User: The target is a FaeA-like protein from Halobacteria.

Target sequence: MAGRKETVSDSEILNFFAESDDPVLTTSEVADAFDFSNEGMRKRLYSLVDESALDYKKAGRSPVWWLTEAGRESLNEPEEPRDQS

Starting minibinder: PSEELEERIEEYLRRMIREIAKQGSEEEKMRVAEEAVREVERMIGRKLSEETFERLKKILRRGADFAGSDVFVELAAKKFMRILKEAQ

In silico complex, binder last:
Amino acid sequence: MAGRKETVSDSEILNFFAESDDPVLTTSEVADAFDFSNEGMRKRLYSLVDESALDYKKAGRSPVWWLTEAGRESLNEPEEPRDQS
Amino acid sequence: PSEELEERIEEYLRRMIREIAKQGSEEEKMRVAEEAVREVERMIGRKLSEETFERLKKILRRGADFAGSDVFVELAAKKFMRILKEAQ
Repeated sequence: MAGRKETVSDSEILNFFAESDDPVLTTSEVADAFDFSNEGMRKRLYSLVDESALDYKKAGRSPVWWLTEAGRESLNEPEEPRDQS
Repeated sequence: PSEELEERIEEYLRRMIREIAKQGSEEEKMRVAEEAVREVERMIGRKLSEETFERLKKILRRGADFAGSDVFVELAAKKFMRILKEAQ
């Protein structure tokens, strides 16, 4: 563990999914991004599945996760739209 | 792109993700991924920025890691389309 983990909000985790170019992310990939243990992050990700913000499926030995439409929409509600040209 | 064109692109991408997965080396996988993005440029009639091109190529390559599942192939094609549409 490179340092002490900070409290990470659901929105921060969901933004990581939204900004990732990967179609799915592993538990390890998400955990490493936030310096969480795999077990700790897995619990957070299942909680987000319970809220319908993520979905998951087993891919070999461990689950992979992805952002649902509902999860993506939840990120758009609190912020102004990005206007890029 | 039109809804009909989007469906054509998505169908093509699902095929190409599986084709990438069949290649025997990383170099061949990346070559097929690159050609797939170039074909999408032809289908939409314009060139993509270098940044967008590389993002889309990586999406196809990553999707190929999961090509044994129709769900993951579909997710990769949808992610590709989302980025393509955002890039205008």

Advisor: Every structure here, and every verdict on whether a swap strengthens, weakens or maintains binding, comes from computation rather than measurement.

User: What happens with F72H and K79H together?

Advisor: The pair is predicted to destabilize the complex greatly, so the starting design remains our reference. In the binder's fourth helix, Phe72 lies against the target's Val24, Lys57, Val64 and Trp66, while Lys79 hydrogen-bonds to the backbone of target Ser20 and touches Asp21. The candidate cannot be placed reliably. Polar histidine may suit Phe72's largely greasy patch poorly, but the two effects cannot be separated.

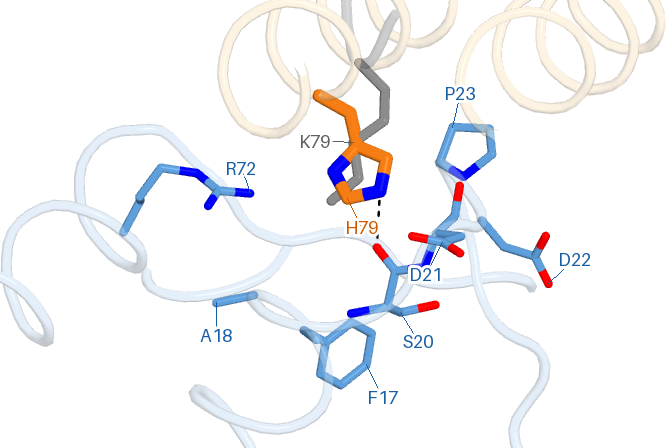
K79H near target Ser20, Asp21 and Arg72, with the old side chain gray, the new one orange and target residues blue. In every panel, a dashed line is a polar contact in that particular model; the description keeps to bonds found in a majority of the models.

User: How about R62F?

Advisor: Computed binding goes down. Arg62, in the binder's third helix, forms salt bridges with the target's Asp22 and Glu29 and touches Pro23. The model finds no dependable arrangement with phenylalanine, which presumably lacks the charge these acidic neighbors favor.

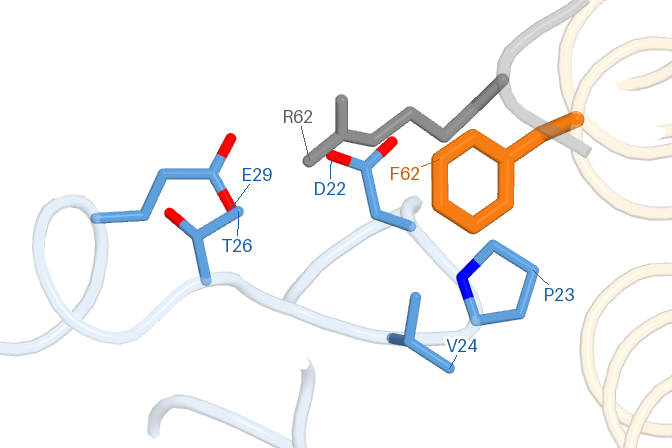
R62F beside target Asp22, Pro23 and Glu29.

User: What does A76W do?

Advisor: Predicted affinity increases sharply, and this candidate becomes the reference. Ala76, in the binder's fourth helix, reaches only target Pro23, whereas tryptophan spreads across Asp22, Pro23 and Val24. Covering more of this loop probably outweighs the accompanying losses: binder Arg62 leaves Pro23 and Glu29, and binder Phe66 draws away from Val24.

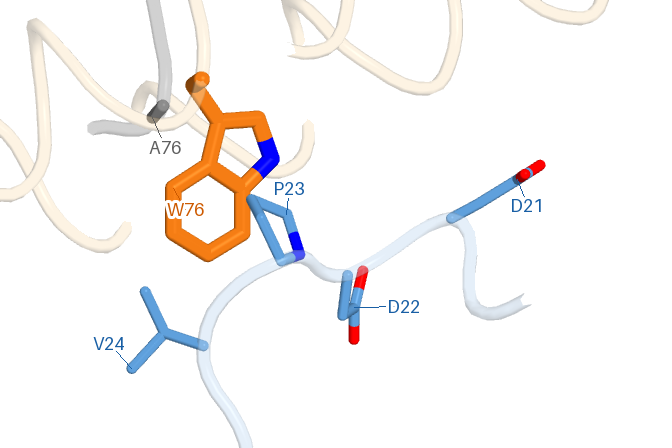
A76W with target Asp22, Pro23 and Val24.

User: And K79F on that background?

Advisor: Computed binding falls steeply. Binder Lys79 now hydrogen-bonds to the backbone of the target's Ala18 and Ser20 and rests against Asp21 and Pro23, though it is near the like-charged Arg72. The candidate's placement is uncertain. A rigid ring cannot make those hydrogen bonds and may be too bulky here.

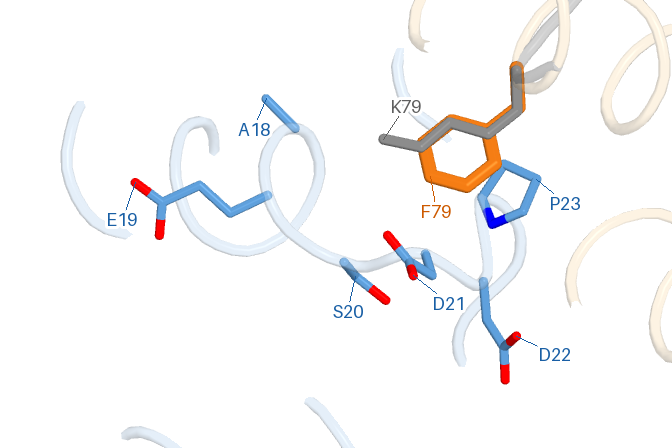
K79F, overlaid on the earlier design's pose, near target Ala18, Ser20, Asp21 and Pro23.

User: What about L75Q?

Advisor: It is predicted to destabilize the complex severely. Leu75, in the binder's fourth helix, sits against target Val24 and Trp66. Glutamine keeps both and adds Pro23, but burying a polar amide among nonpolar groups is probably costly. Elsewhere, binder Ile59 parts from target Asp21, and binder Lys79 loses its hydrogen bond to Ala18.

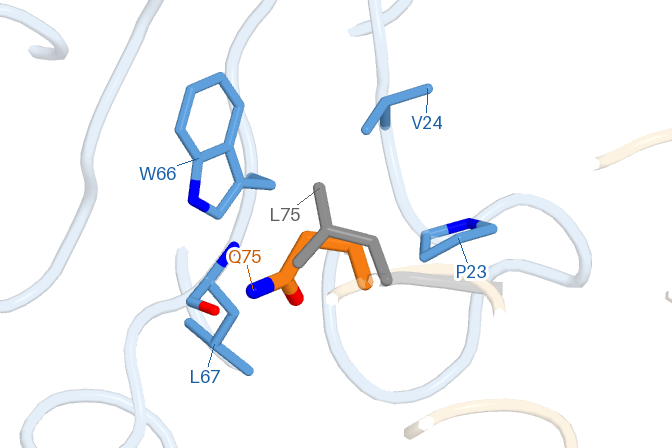
L75Q among target Pro23, Val24 and Trp66.

User: Does A33V matter?

Advisor: Predicted affinity decreases. Position 33 is in the binder's second helix, and neither residue makes lasting contact with the target, so the interface offers no explanation. Branched valine may disturb the binder's own helices.

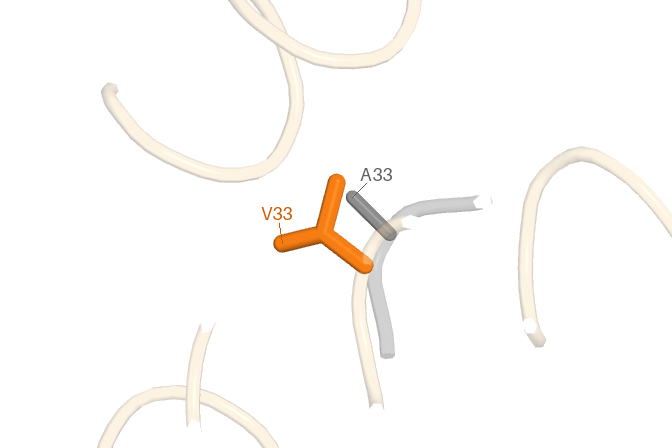
A33V, with no target residue close enough to show.

User: How does R55Q fare?

Advisor: Computed binding drops a long way. Arg55, in the binder's third helix, leans on target Asp21 and forms a salt bridge with it. Neutral, shorter glutamine holds no steady contact, suggesting that charge and reach matter. The binder's Ile59 also loses Asp21, and its Lys79 loses the bond to target Ala18.

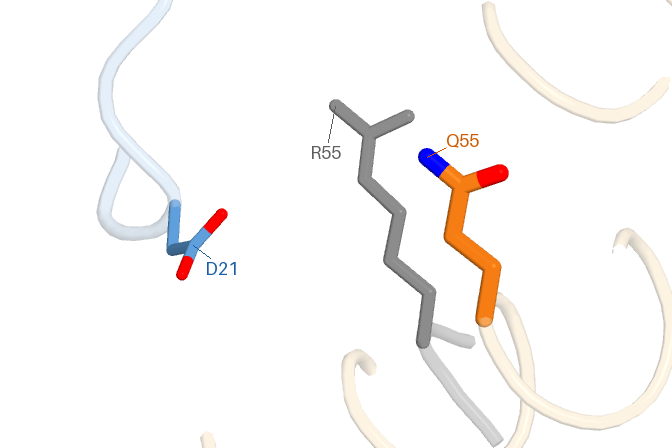
R55Q next to target Asp21.

User: Suppose R62M is combined with K78R?

Advisor: Predicted affinity decreases greatly, and no trustworthy binding arrangement emerges. Methionine cannot reproduce binder Arg62's salt bridge with target Asp22, while Lys78, in the binder's fourth helix, has no persistent target partner to lose. The missing charge is a plausible cause, as with R62F, but K78R may contribute.

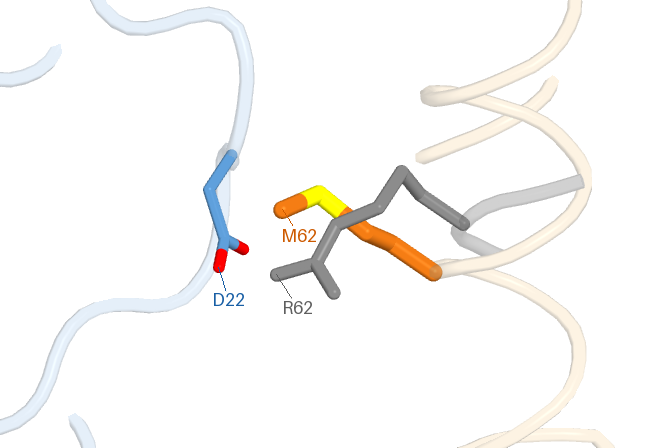
R62M next to target Asp22.

User: What is the effect of R82L?

Advisor: The swap is predicted to destabilize the complex. Arg82, late in the binder's fourth helix, lies against the target's Arg72, bringing positive charges together. Leucine keeps the contact and removes the apparent repulsion, so the contacts do not account for the decline.

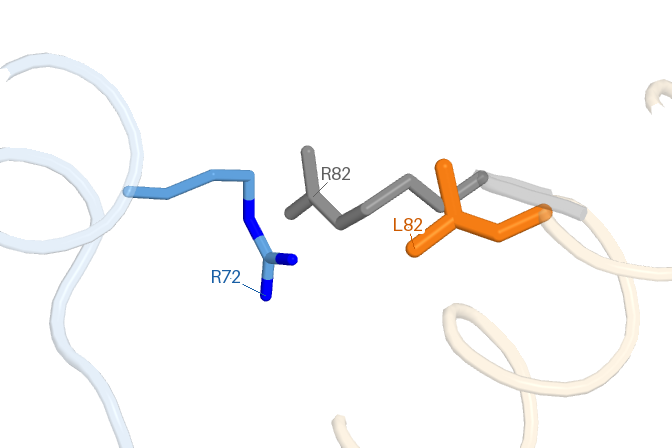
R82L beside target Arg72.

User: And S69D with K79A?

Advisor: Computed binding goes up, and both swaps enter the reference. In the loop before the binder's fourth helix, Ser69's hydrogen bond to target Lys57 becomes a salt bridge from Asp69. Ala79 gives up lysine's backbone hydrogen bonds and Asp21 contact, but still touches target Pro23 and puts no charge near Arg72. Binder Ile83 now meets Asp21. Either swap, or both, could supply the gain.

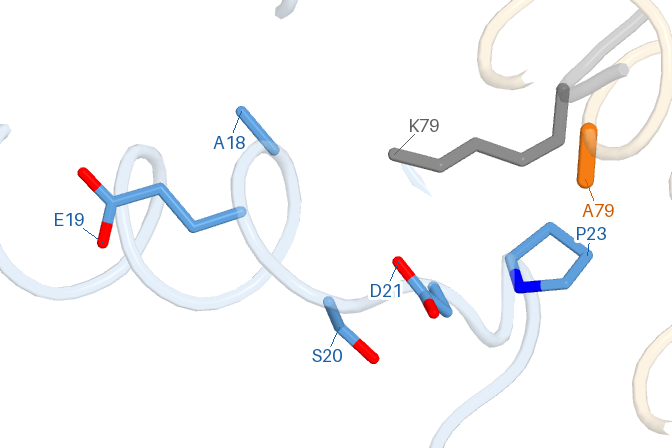
K79A near target Ala18, Ser20, Asp21 and Pro23.

User: What comes of F66W?

Advisor: It is predicted to stabilize the complex and is carried into the reference. Phe66, in the binder's third helix, only grazes target Val24 by this point. Tryptophan settles against Val24 and Val64, its larger ring apparently closing the gap to this nonpolar surface.

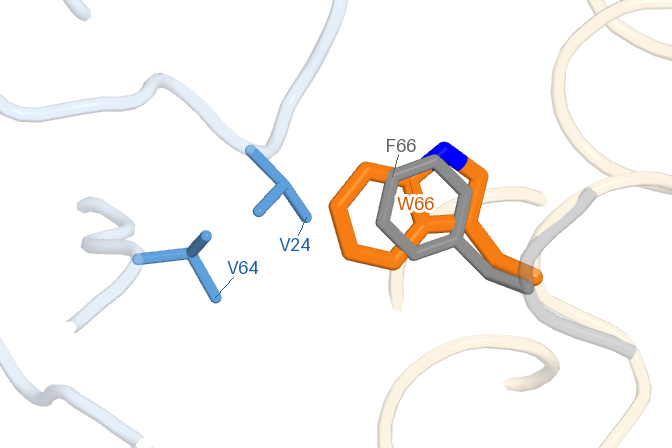
F66W with target Val24 and Val64.

User: What if we make R55E?

Advisor: Predicted affinity decreases. Binder Arg55's salt bridge with target Asp21 gives way to neighboring negative charges, and binder Ile83 loses its contact with Asp21. Together with R55Q, this suggests that the position needs a positive partner for the aspartate.

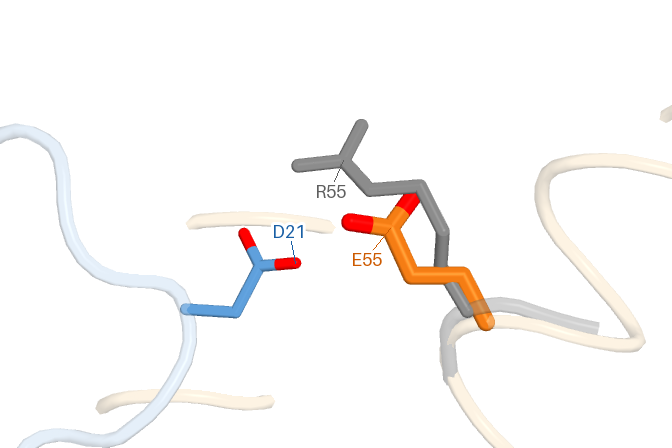
R55E next to target Asp21.

User: How about R82W?

Advisor: Computed binding goes down. Like leucine, tryptophan at binder position 82 still touches target Arg72 without the like charge, and again the contacts leave the loss unexplained. Perhaps this site prefers a flexible, water-friendly side chain.

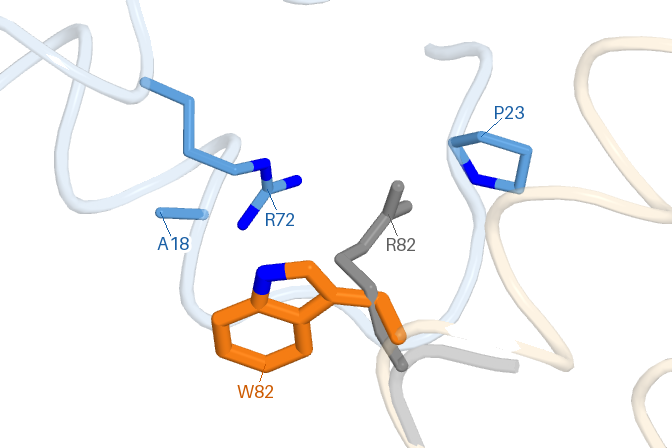
R82W near target Ala18, Pro23 and Arg72.

User: What does W76A do in this setting?

Advisor: Reverting is predicted to destabilize the complex heavily. Binder Trp76 covers target Asp22 and Pro23, but alanine reaches only Pro23, and binder Leu75 loses Pro23 and Val24. The large ring seems both to cover the loop and to help seat its neighbor.

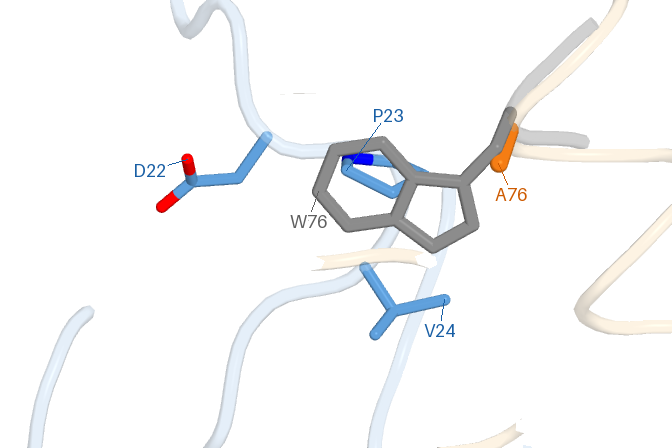
W76A with target Asp22, Pro23 and Val24.

User: And V71T plus L75M?

Advisor: Predicted affinity decreases. Val71, in the binder's fourth helix, touches the target's Trp66, a contact that the more polar threonine does not sustain. Met75 retains target Pro23 and Trp66 but misses Val24, which leucine reaches. Both thin the nonpolar interface, so neither can be singled out.

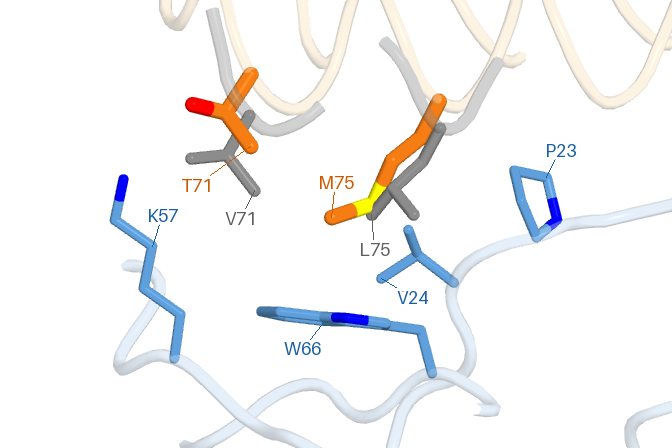
L75M and V71T near target Pro23, Val24 and Trp66.

User: What about R55K with I83M?

Advisor: Computed binding goes down. Binder Lys55 keeps a positive charge but only brushes target Asp21, where arginine forms a salt bridge. At position 83 in the binder's fourth helix, methionine touches Asp21 as isoleucine does. Lysine's shorter reach is a plausible cause, though the swaps are not assessed separately.

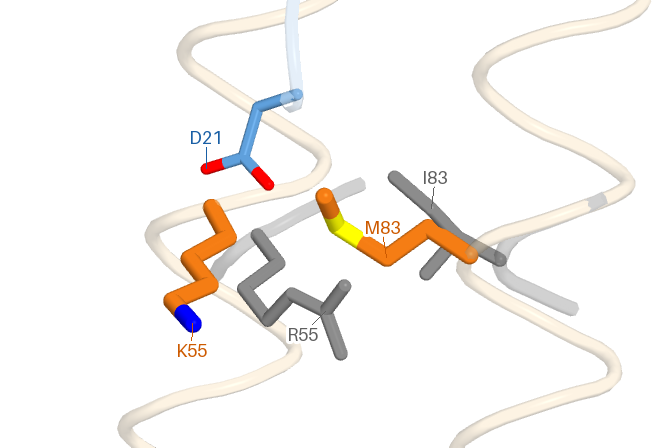
I83M and R55K around target Asp21.

User: Which design comes out best overall?

Advisor: The reference carrying F66W, S69D, A76W and K79A. Its predicted affinity is far above the starting design's, and its interface is modelled with confidence.

Final sequence: PSEELEERIEEYLRRMIREIAKQGSEEEKMRVAEEAVREVERMIGRKLSEETFERLKKILRRGADWAGDDVFVELWAKAFMRILKEAQ

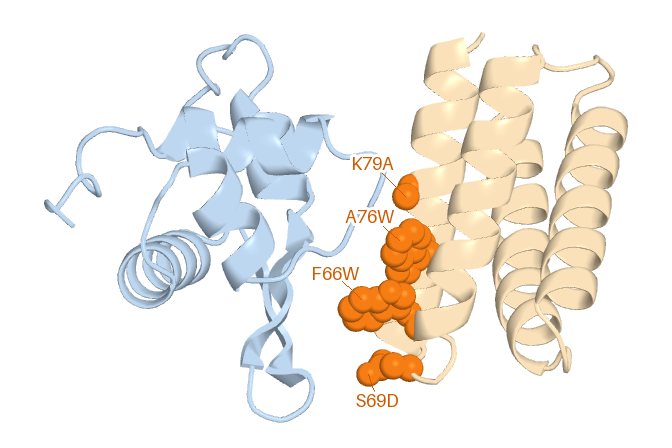
The whole final complex, with the target pale blue, the binder pale orange and side chains that differ from the start as orange spheres.

User: So what does this target want from a binder?

Advisor: The predictions favor nonpolar cover over the target's Pro23, Val24, Val64 and Trp66, flanked by complementary charges. On the binder, that means large aromatic rings at 66 and 76, with Trp76 the best supported, and Leu75 beside them. Phe72 and Val71 complete the patch, though each is changed only alongside another swap.

The target's acidic loop favors arginine at binder positions 55 and 62, paired with Asp21 and Asp22, while binder Ile59 and Ile83 also rest on Asp21. Binder Asp69, facing target Lys57, and a small Ala79 are favored as a pair.

The predictions argue against polar side chains in the nonpolar patch, shrinking Trp76, losing either salt-bridging arginine, a bulky ring at 79, or valine at 33. They also favor keeping binder Arg82 over a hydrophobic replacement, despite the like charge beside it.